User: My target is the PTS system fructose subfamily IIA component from Sebaldella: MLGIILASHGDLVYGLRDTYSMVAGDLPENIKIISLRRDSDADTFKKEFHELVNGFRDISGLVVLTDLEGGTPYNTACTYFYDPEFKTETEVISGVNFPMLLEALESSESGLNAAGAAENIMNTARESIKKAGAVLEEDDEF

My starting minibinder is: SPPKPMNGPQRQVLIYIEMKIEQHQKGPSTSGGVRFLMRQVHNLADYLSKEEFDDLMSKLEALLPRAEAAEAAAAEADDN

Here is the predicted structure of the unmutated complex.
Amino acid sequence: MLGIILASHGDLVYGLRDTYSMVAGDLPENIKIISLRRDSDADTFKKEFHELVNGFRDISGLVVLTDLEGGTPYNTACTYFYDPEFKTETEVISGVNFPMLLEALESSESGLNAAGAAENIMNTARESIKKAGAVLEEDDEF
Amino acid sequence: SPPKPMNGPQRQVLIYIEMKIEQHQKGPSTSGGVRFLMRQVHNLADYLSKEEFDDLMSKLEALLPRAEAAEAAAAEADDN
């Protein structure tokens, strides 16, 4: 089973949790949530992030979904991705949206490694983004 | 018999399920992924007509034997 961390500035990832609760209640135990709060700093965030990572039990890989590439949540997660001493396969993806959360949940139960999960998450993220005005020709008839 | 109206997030989960059924049908599939989707269909049960629920579940149940066979074959290869 993969471990999943949702990591953002502010309340973004709590909004994803709240949206998920409108469908299915609580997120499963392999999903952890962390936020860089307005009243906190990067060192506190890093410490809390390390505690979340160390709190996982029996995970085959770690997938971190973040809000902004290059932000503190993203950079903190990347320290695990680039650390040769961290034995758990790790992937870090920015631009989290709700379909990405659904794909991460599915992938975490699918026996996929972190790299395979990340590929699926990227595909789902891109496919889920729609622009209004895409209308089929037959739907335009009256 | 008439289902309750879906909210926006429930609609998005349905769209996700439909997309993933197609993916599992056309490409790699896992029993864990199929069972995850089945649980999502169950979470939507009060918001689907009987016909919609049965159609989704029938497609997902049809996927399980292939996924389980592929996983069994992969597990034997890893033992070597």

How does it sit?

Advisor: It lies against a mostly helical patch of the target. Its first helix sets Pro9, Gln10 and Val13 against a largely hydrophobic surface formed by target Thr19, Met22, Val23, Phe98 and Leu102. Binder Tyr16, Lys20 and His24 make polar contacts with target Glu106. In the second helix, Phe36 rests on target Leu105 and Glu106, while Thr30, in the binder's loop, hydrogen-bonds to target Ser110. All structures and outcomes here are computed, and none is measured.

User: Is T30S/R39K predicted to outperform the start, our first reference?

Advisor: No, they perform about alike. Binder Ser30 keeps the hydrogen bond to target Ser110 but not threonine's packing, and Lys39 drops arginine's salt bridge to target Glu109. Neither lost contact seems essential.

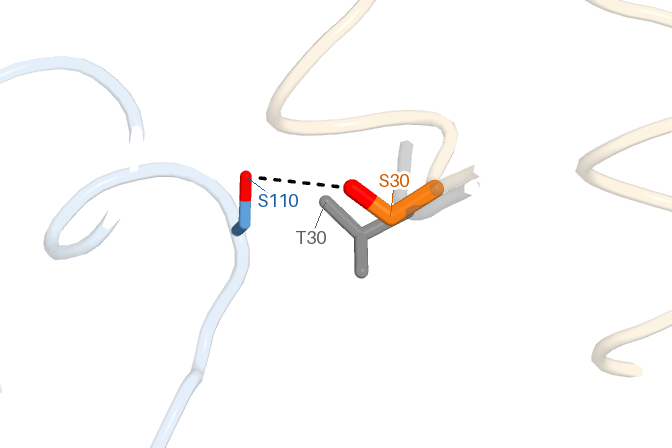
T30S beside target Ser110, with the old side chain gray, the new one orange and the target blue. Throughout, dashed lines are the polar contacts of just the one model drawn; some don't hold up in repeat predictions, and the text doesn't count them.

User: With Y16H/F36V, does the binder become less sticky?

Advisor: Yes, it is predicted to be less sticky. His16 still touches target Leu102 and Glu103 but loses Thr124 and the hydrogen bond to Glu106. The smaller Val36 no longer reaches target Leu105. Either mutation could be responsible.

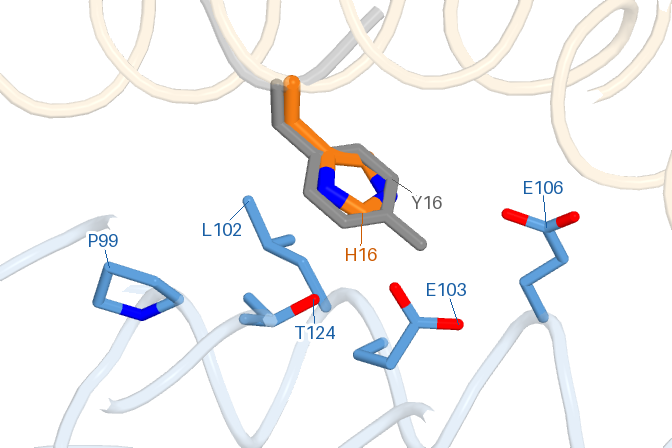
Y16H with target Leu102, Glu103, Glu106 and Thr124.

User: Is complex formation favoured or disfavoured by Q23K?

Advisor: Favoured, in the prediction. Binder Gln23 has no lasting contact, whereas the positively charged lysine forms a salt bridge with target Glu127, which probably explains the gain. This becomes the reference.

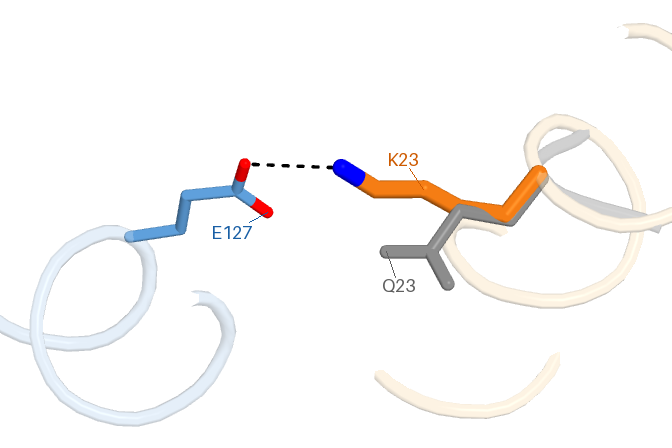
Q23K with target Glu127.

User: Does F36W/N43Q outperform that reference?

Advisor: Yes, it is predicted to bind better. Tryptophan's larger ring keeps target Leu105 and Glu106 and adds Leu102 and Glu109. The longer Gln43 settles against target Ala24, which asparagine only grazes. Either may help, and both are carried forward.

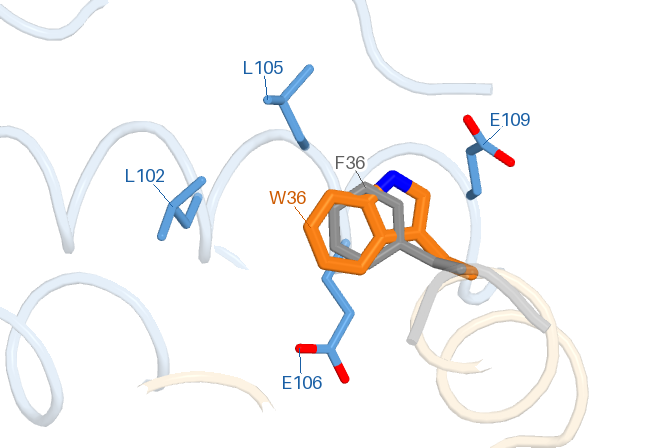
F36W with target Leu102, Leu105, Glu106 and Glu109.

User: Does Y16L/L37E make it less sticky?

Advisor: Yes, predicted binding weakens. Of tyrosine's partners, Leu16 keeps only target Leu102. Glu37 brings a negative charge close to target Glu106, a likely repulsion, and binder Lys20 and His24 lose their polar bonds to that glutamate.

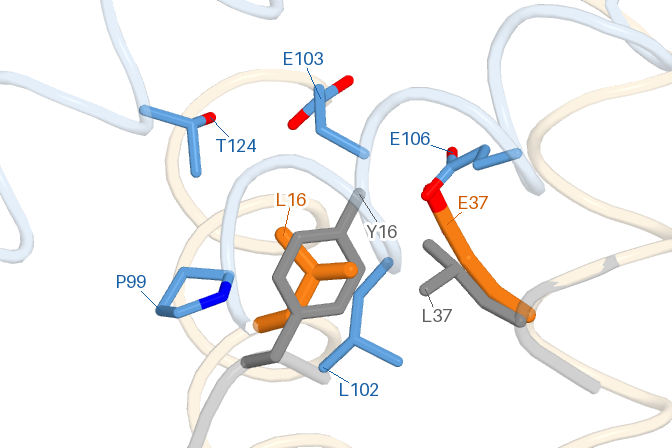
Y16L/L37E with target Leu102, Glu103, Glu106 and Thr124.

User: Is the complex favoured or disfavoured by P9A/T30V?

Advisor: The prediction disfavours it. Ala9 keeps target Met22 but loses Thr19, and Val30 lacks the hydroxyl that bonds to target Ser110. This step cannot separate the two costs.

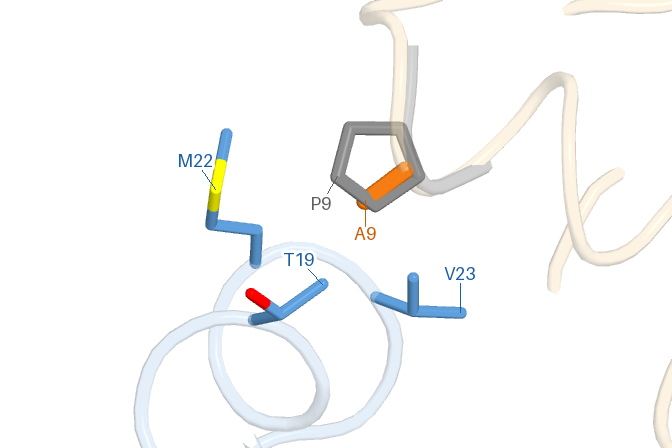
P9A with target Thr19, Met22 and Val23.

User: Does E22R beat the reference?

Advisor: No, predicted binding is about the same. Neither side chain at binder position 22 holds a steady contact, so reversing the charge appears to matter little. The reference stays.

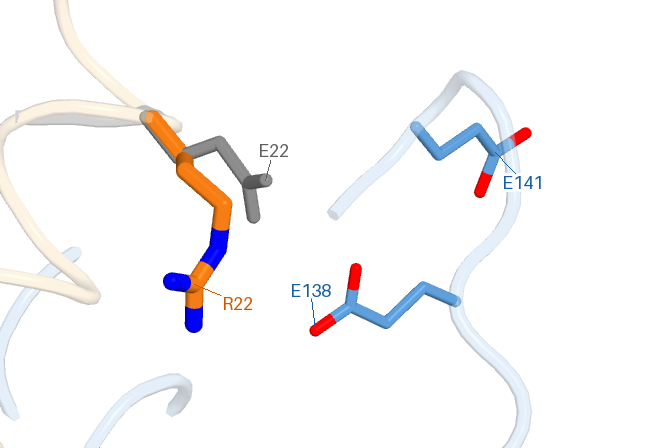
E22R with target Glu138 and Glu141.

User: Is the binder less sticky with V13D/L37H?

Advisor: Yes, far less by prediction, and no reliable binding arrangement emerges. Binder Val13 normally lies on target Val23 and Leu102, where burying a charged aspartate would probably be costly. Replacing Leu37, which rests on target Glu106, may contribute too.

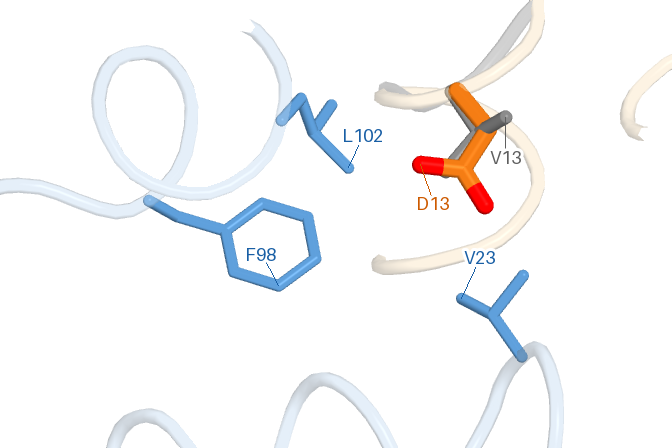
V13D overlaid on the earlier design's pose, with target Val23, Phe98 and Leu102.

User: Does Y16M favour or disfavour complex formation?

Advisor: It strongly disfavours the modelled complex. Methionine touches only target Leu102, giving up Glu103, Thr124 and the hydrogen bond to Glu106. Binder Lys23 also loses its salt bridge. A flexible nonpolar chain seems a poor substitute for a ring with a polar tip.

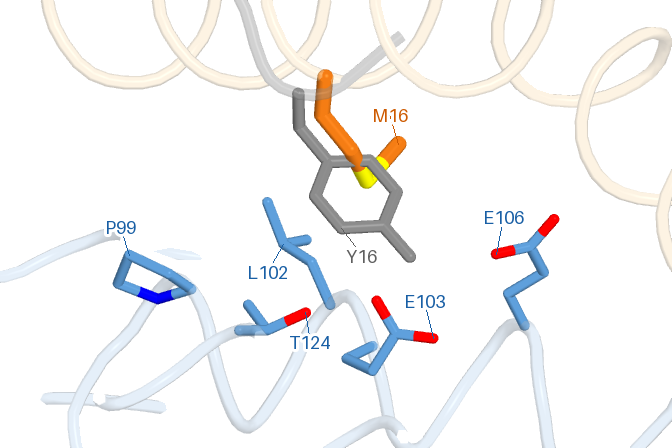
Y16M with target Leu102, Glu103, Glu106 and Thr124.

User: Does P9A/W36F outperform the reference?

Advisor: No, it is predicted to underperform. Ala9 only brushes the surface around target Thr19 and Met22, and Phe36 loses target Leu102. Both mutations shrink a packing side chain, so either could be to blame.

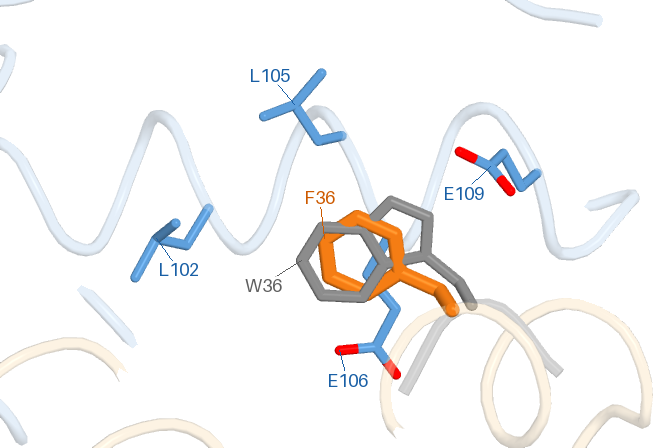
W36F with target Leu102, Leu105, Glu106 and Glu109.

User: Does V13F reduce stickiness?

Advisor: Yes, predicted binding falls sharply. Phenylalanine keeps target Val23 and Leu102 and adds Ala24, but binder Asn7, Pro9 and Gln10 all lose contacts. The bulky ring probably pushes that end of the helix away.

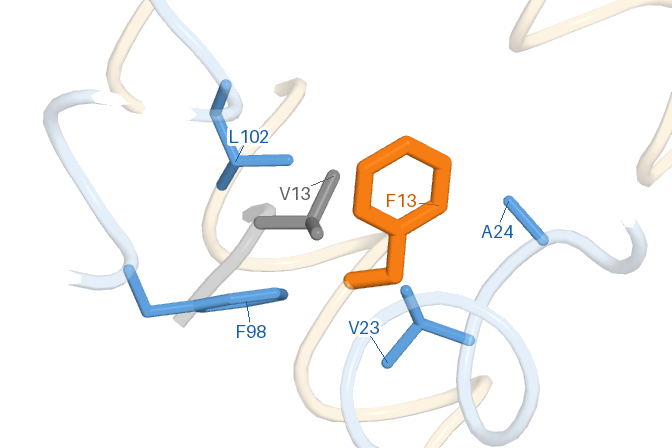
V13F with target Val23, Ala24, Phe98 and Leu102.

User: Is the complex favoured or disfavoured by P9V?

Advisor: Disfavoured, as computed. Valine keeps target Thr19 and Met22 and adds Val23 and Phe98, although binder Tyr16 slips off target Glu103. The contacts don't clearly explain the loss; proline's rigidity may suit the start of this helix.

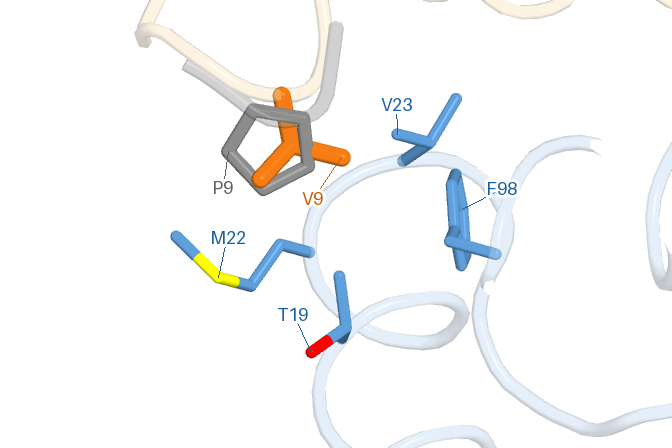
P9V with target Thr19, Met22, Val23 and Phe98.

User: Does Y16E/T30N do better than the reference?

Advisor: No, it is predicted to do far worse, with no dependable placement on the target. Glu16 would face target Glu103 and Glu106, so repulsion is plausible, though Asn30 might also disturb the loop's hold on target Ser110.

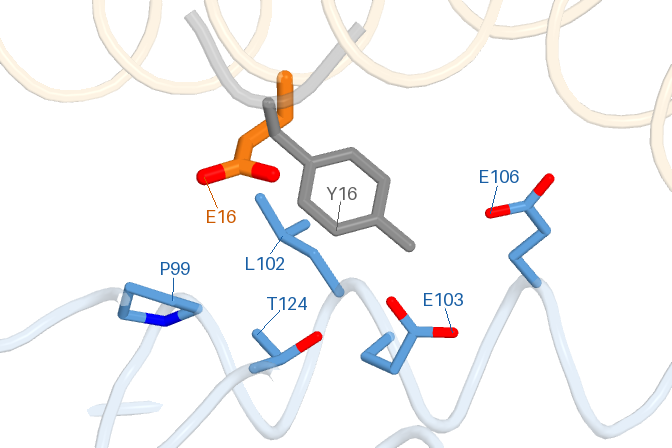
Y16E with target Leu102, Glu103, Glu106 and Thr124.

User: Is the binder less sticky with Y16R?

Advisor: Yes, predicted affinity drops steeply. Arginine forms salt bridges with target Glu103 and Glu106 and keeps Leu102, but loses Thr124. Binder Thr30 also loses its hydrogen bond, and Leu37 its packing. Complementary charge apparently cannot replace the ring's fit.

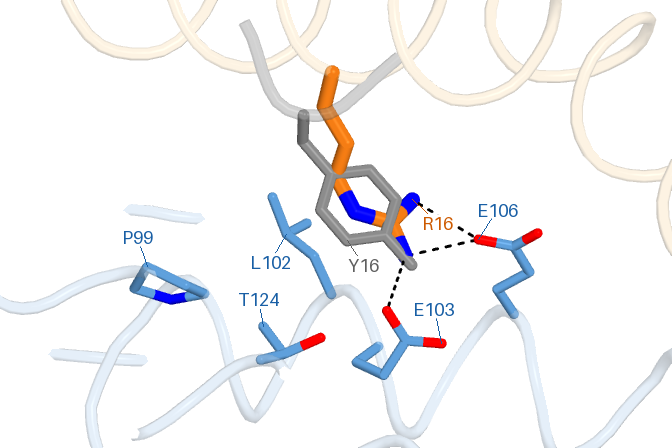
Y16R with target Leu102, Glu103, Glu106 and Thr124.

User: Does W36Y favour or disfavour the complex?

Advisor: The prediction is strongly against it. Tyrosine keeps target Leu105, Glu106 and Glu109 but misses Leu102, and binder Thr30 loses its hydrogen bond to target Ser110. Tryptophan's broader ring may fit better, though these changes hardly explain so large a drop.

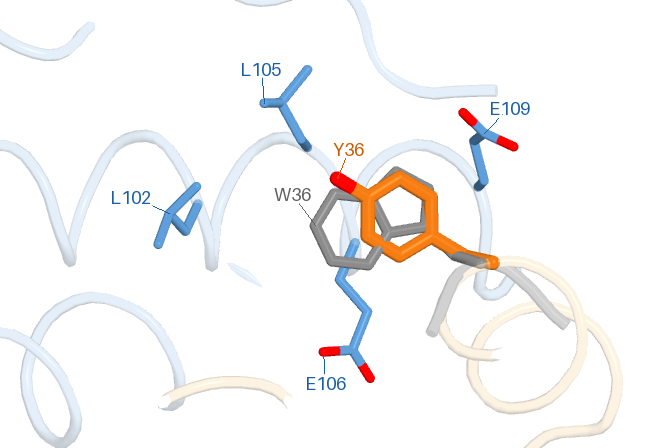
W36Y with target Leu102, Leu105, Glu106 and Glu109.

User: Does K23M/Q43Y outperform the reference?

Advisor: No, it falls short in predicted binding. Uncharged Met23 gives up the salt bridge to target Glu127, while Tyr43 rests on target Ala24 as glutamine does. The lost bridge is the likelier cause, given the earlier gain from Q23K alone.

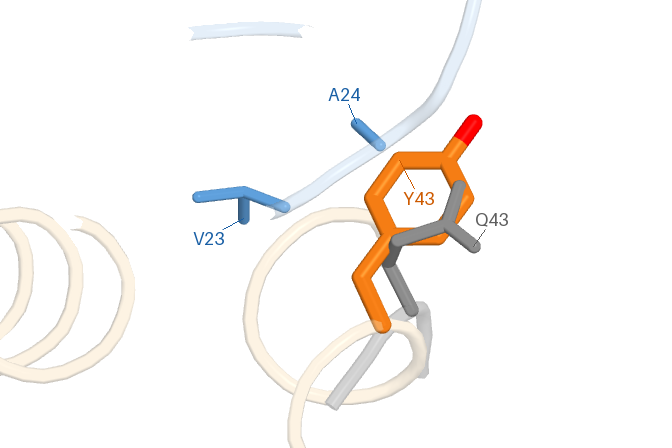
Q43Y with target Val23 and Ala24.

User: Does Y16H/H24F make the binder less sticky?

Advisor: No, it is predicted to be stickier, and it becomes the reference. His16 packs against target Leu102 and Glu103 and hydrogen-bonds to Glu106, a bond it lacks in Y16H/F36V. Phe24 gives up its predecessor's bond to that glutamate and scarcely touches it. Binder Pro9 and Gln12 gain packing on target Phe98 and Pro99, respectively, while Leu37 leaves target Glu106. The helix may sit a little differently, but neither mutation can be credited alone.

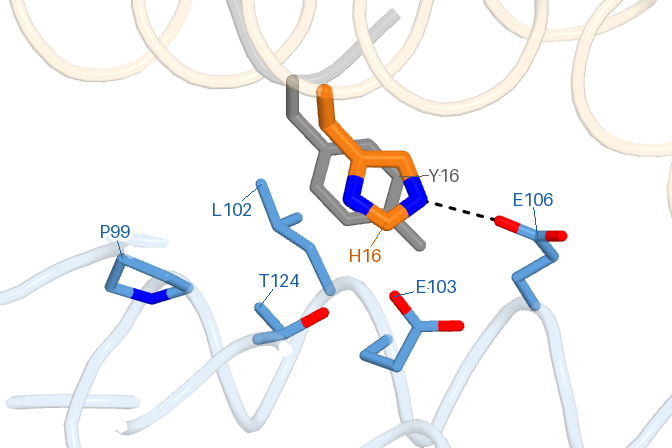
Y16H with target Pro99, Leu102, Glu103 and Glu106.

User: Which design is best overall?

Advisor: That last one, carrying Y16H/Q23K/H24F/F36W/N43Q. It is predicted to bind far better than the start, with a confidently modelled interface.

Its sequence is: SPPKPMNGPQRQVLIHIEMKIEKFQKGPSTSGGVRWLMRQVHQLADYLSKEEFDDLMSKLEALLPRAEAAEAAAAEADDN

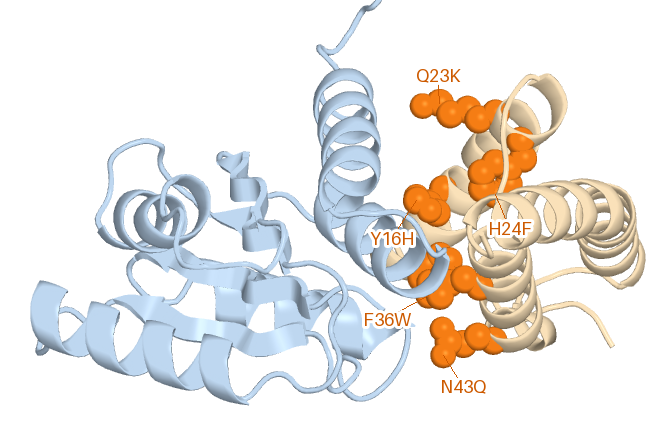
The final complex, with the target pale blue, the binder pale orange and the side chains that differ from the start as orange spheres.

User: What does this target want from a binder?

Advisor: The predictions favour compact nonpolar residues on its hydrophobic patch: binder Pro9 against target Thr19, Met22 and Phe98, and binder Val13 against target Val23 and Leu102. Binder position 16 suits a ring that can also hydrogen-bond to target Glu106, either tyrosine or, alongside Phe24, histidine. Position 36 does best with tryptophan over target Leu105 and Glu106. Binder Lys23 supplies a useful salt bridge to target Glu127, and the best design keeps binder Lys20 paired with target Glu103 and Glu106, and a hydroxyl-bearing binder residue 30 beside target Ser110.

They argue against replacing the binder's Pro9, adding bulk at 13, or using methionine or arginine at 16 or tyrosine at 36. Charge at 13 and acids at 16 or 37 also look unfavourable, although those appear only in paired mutations.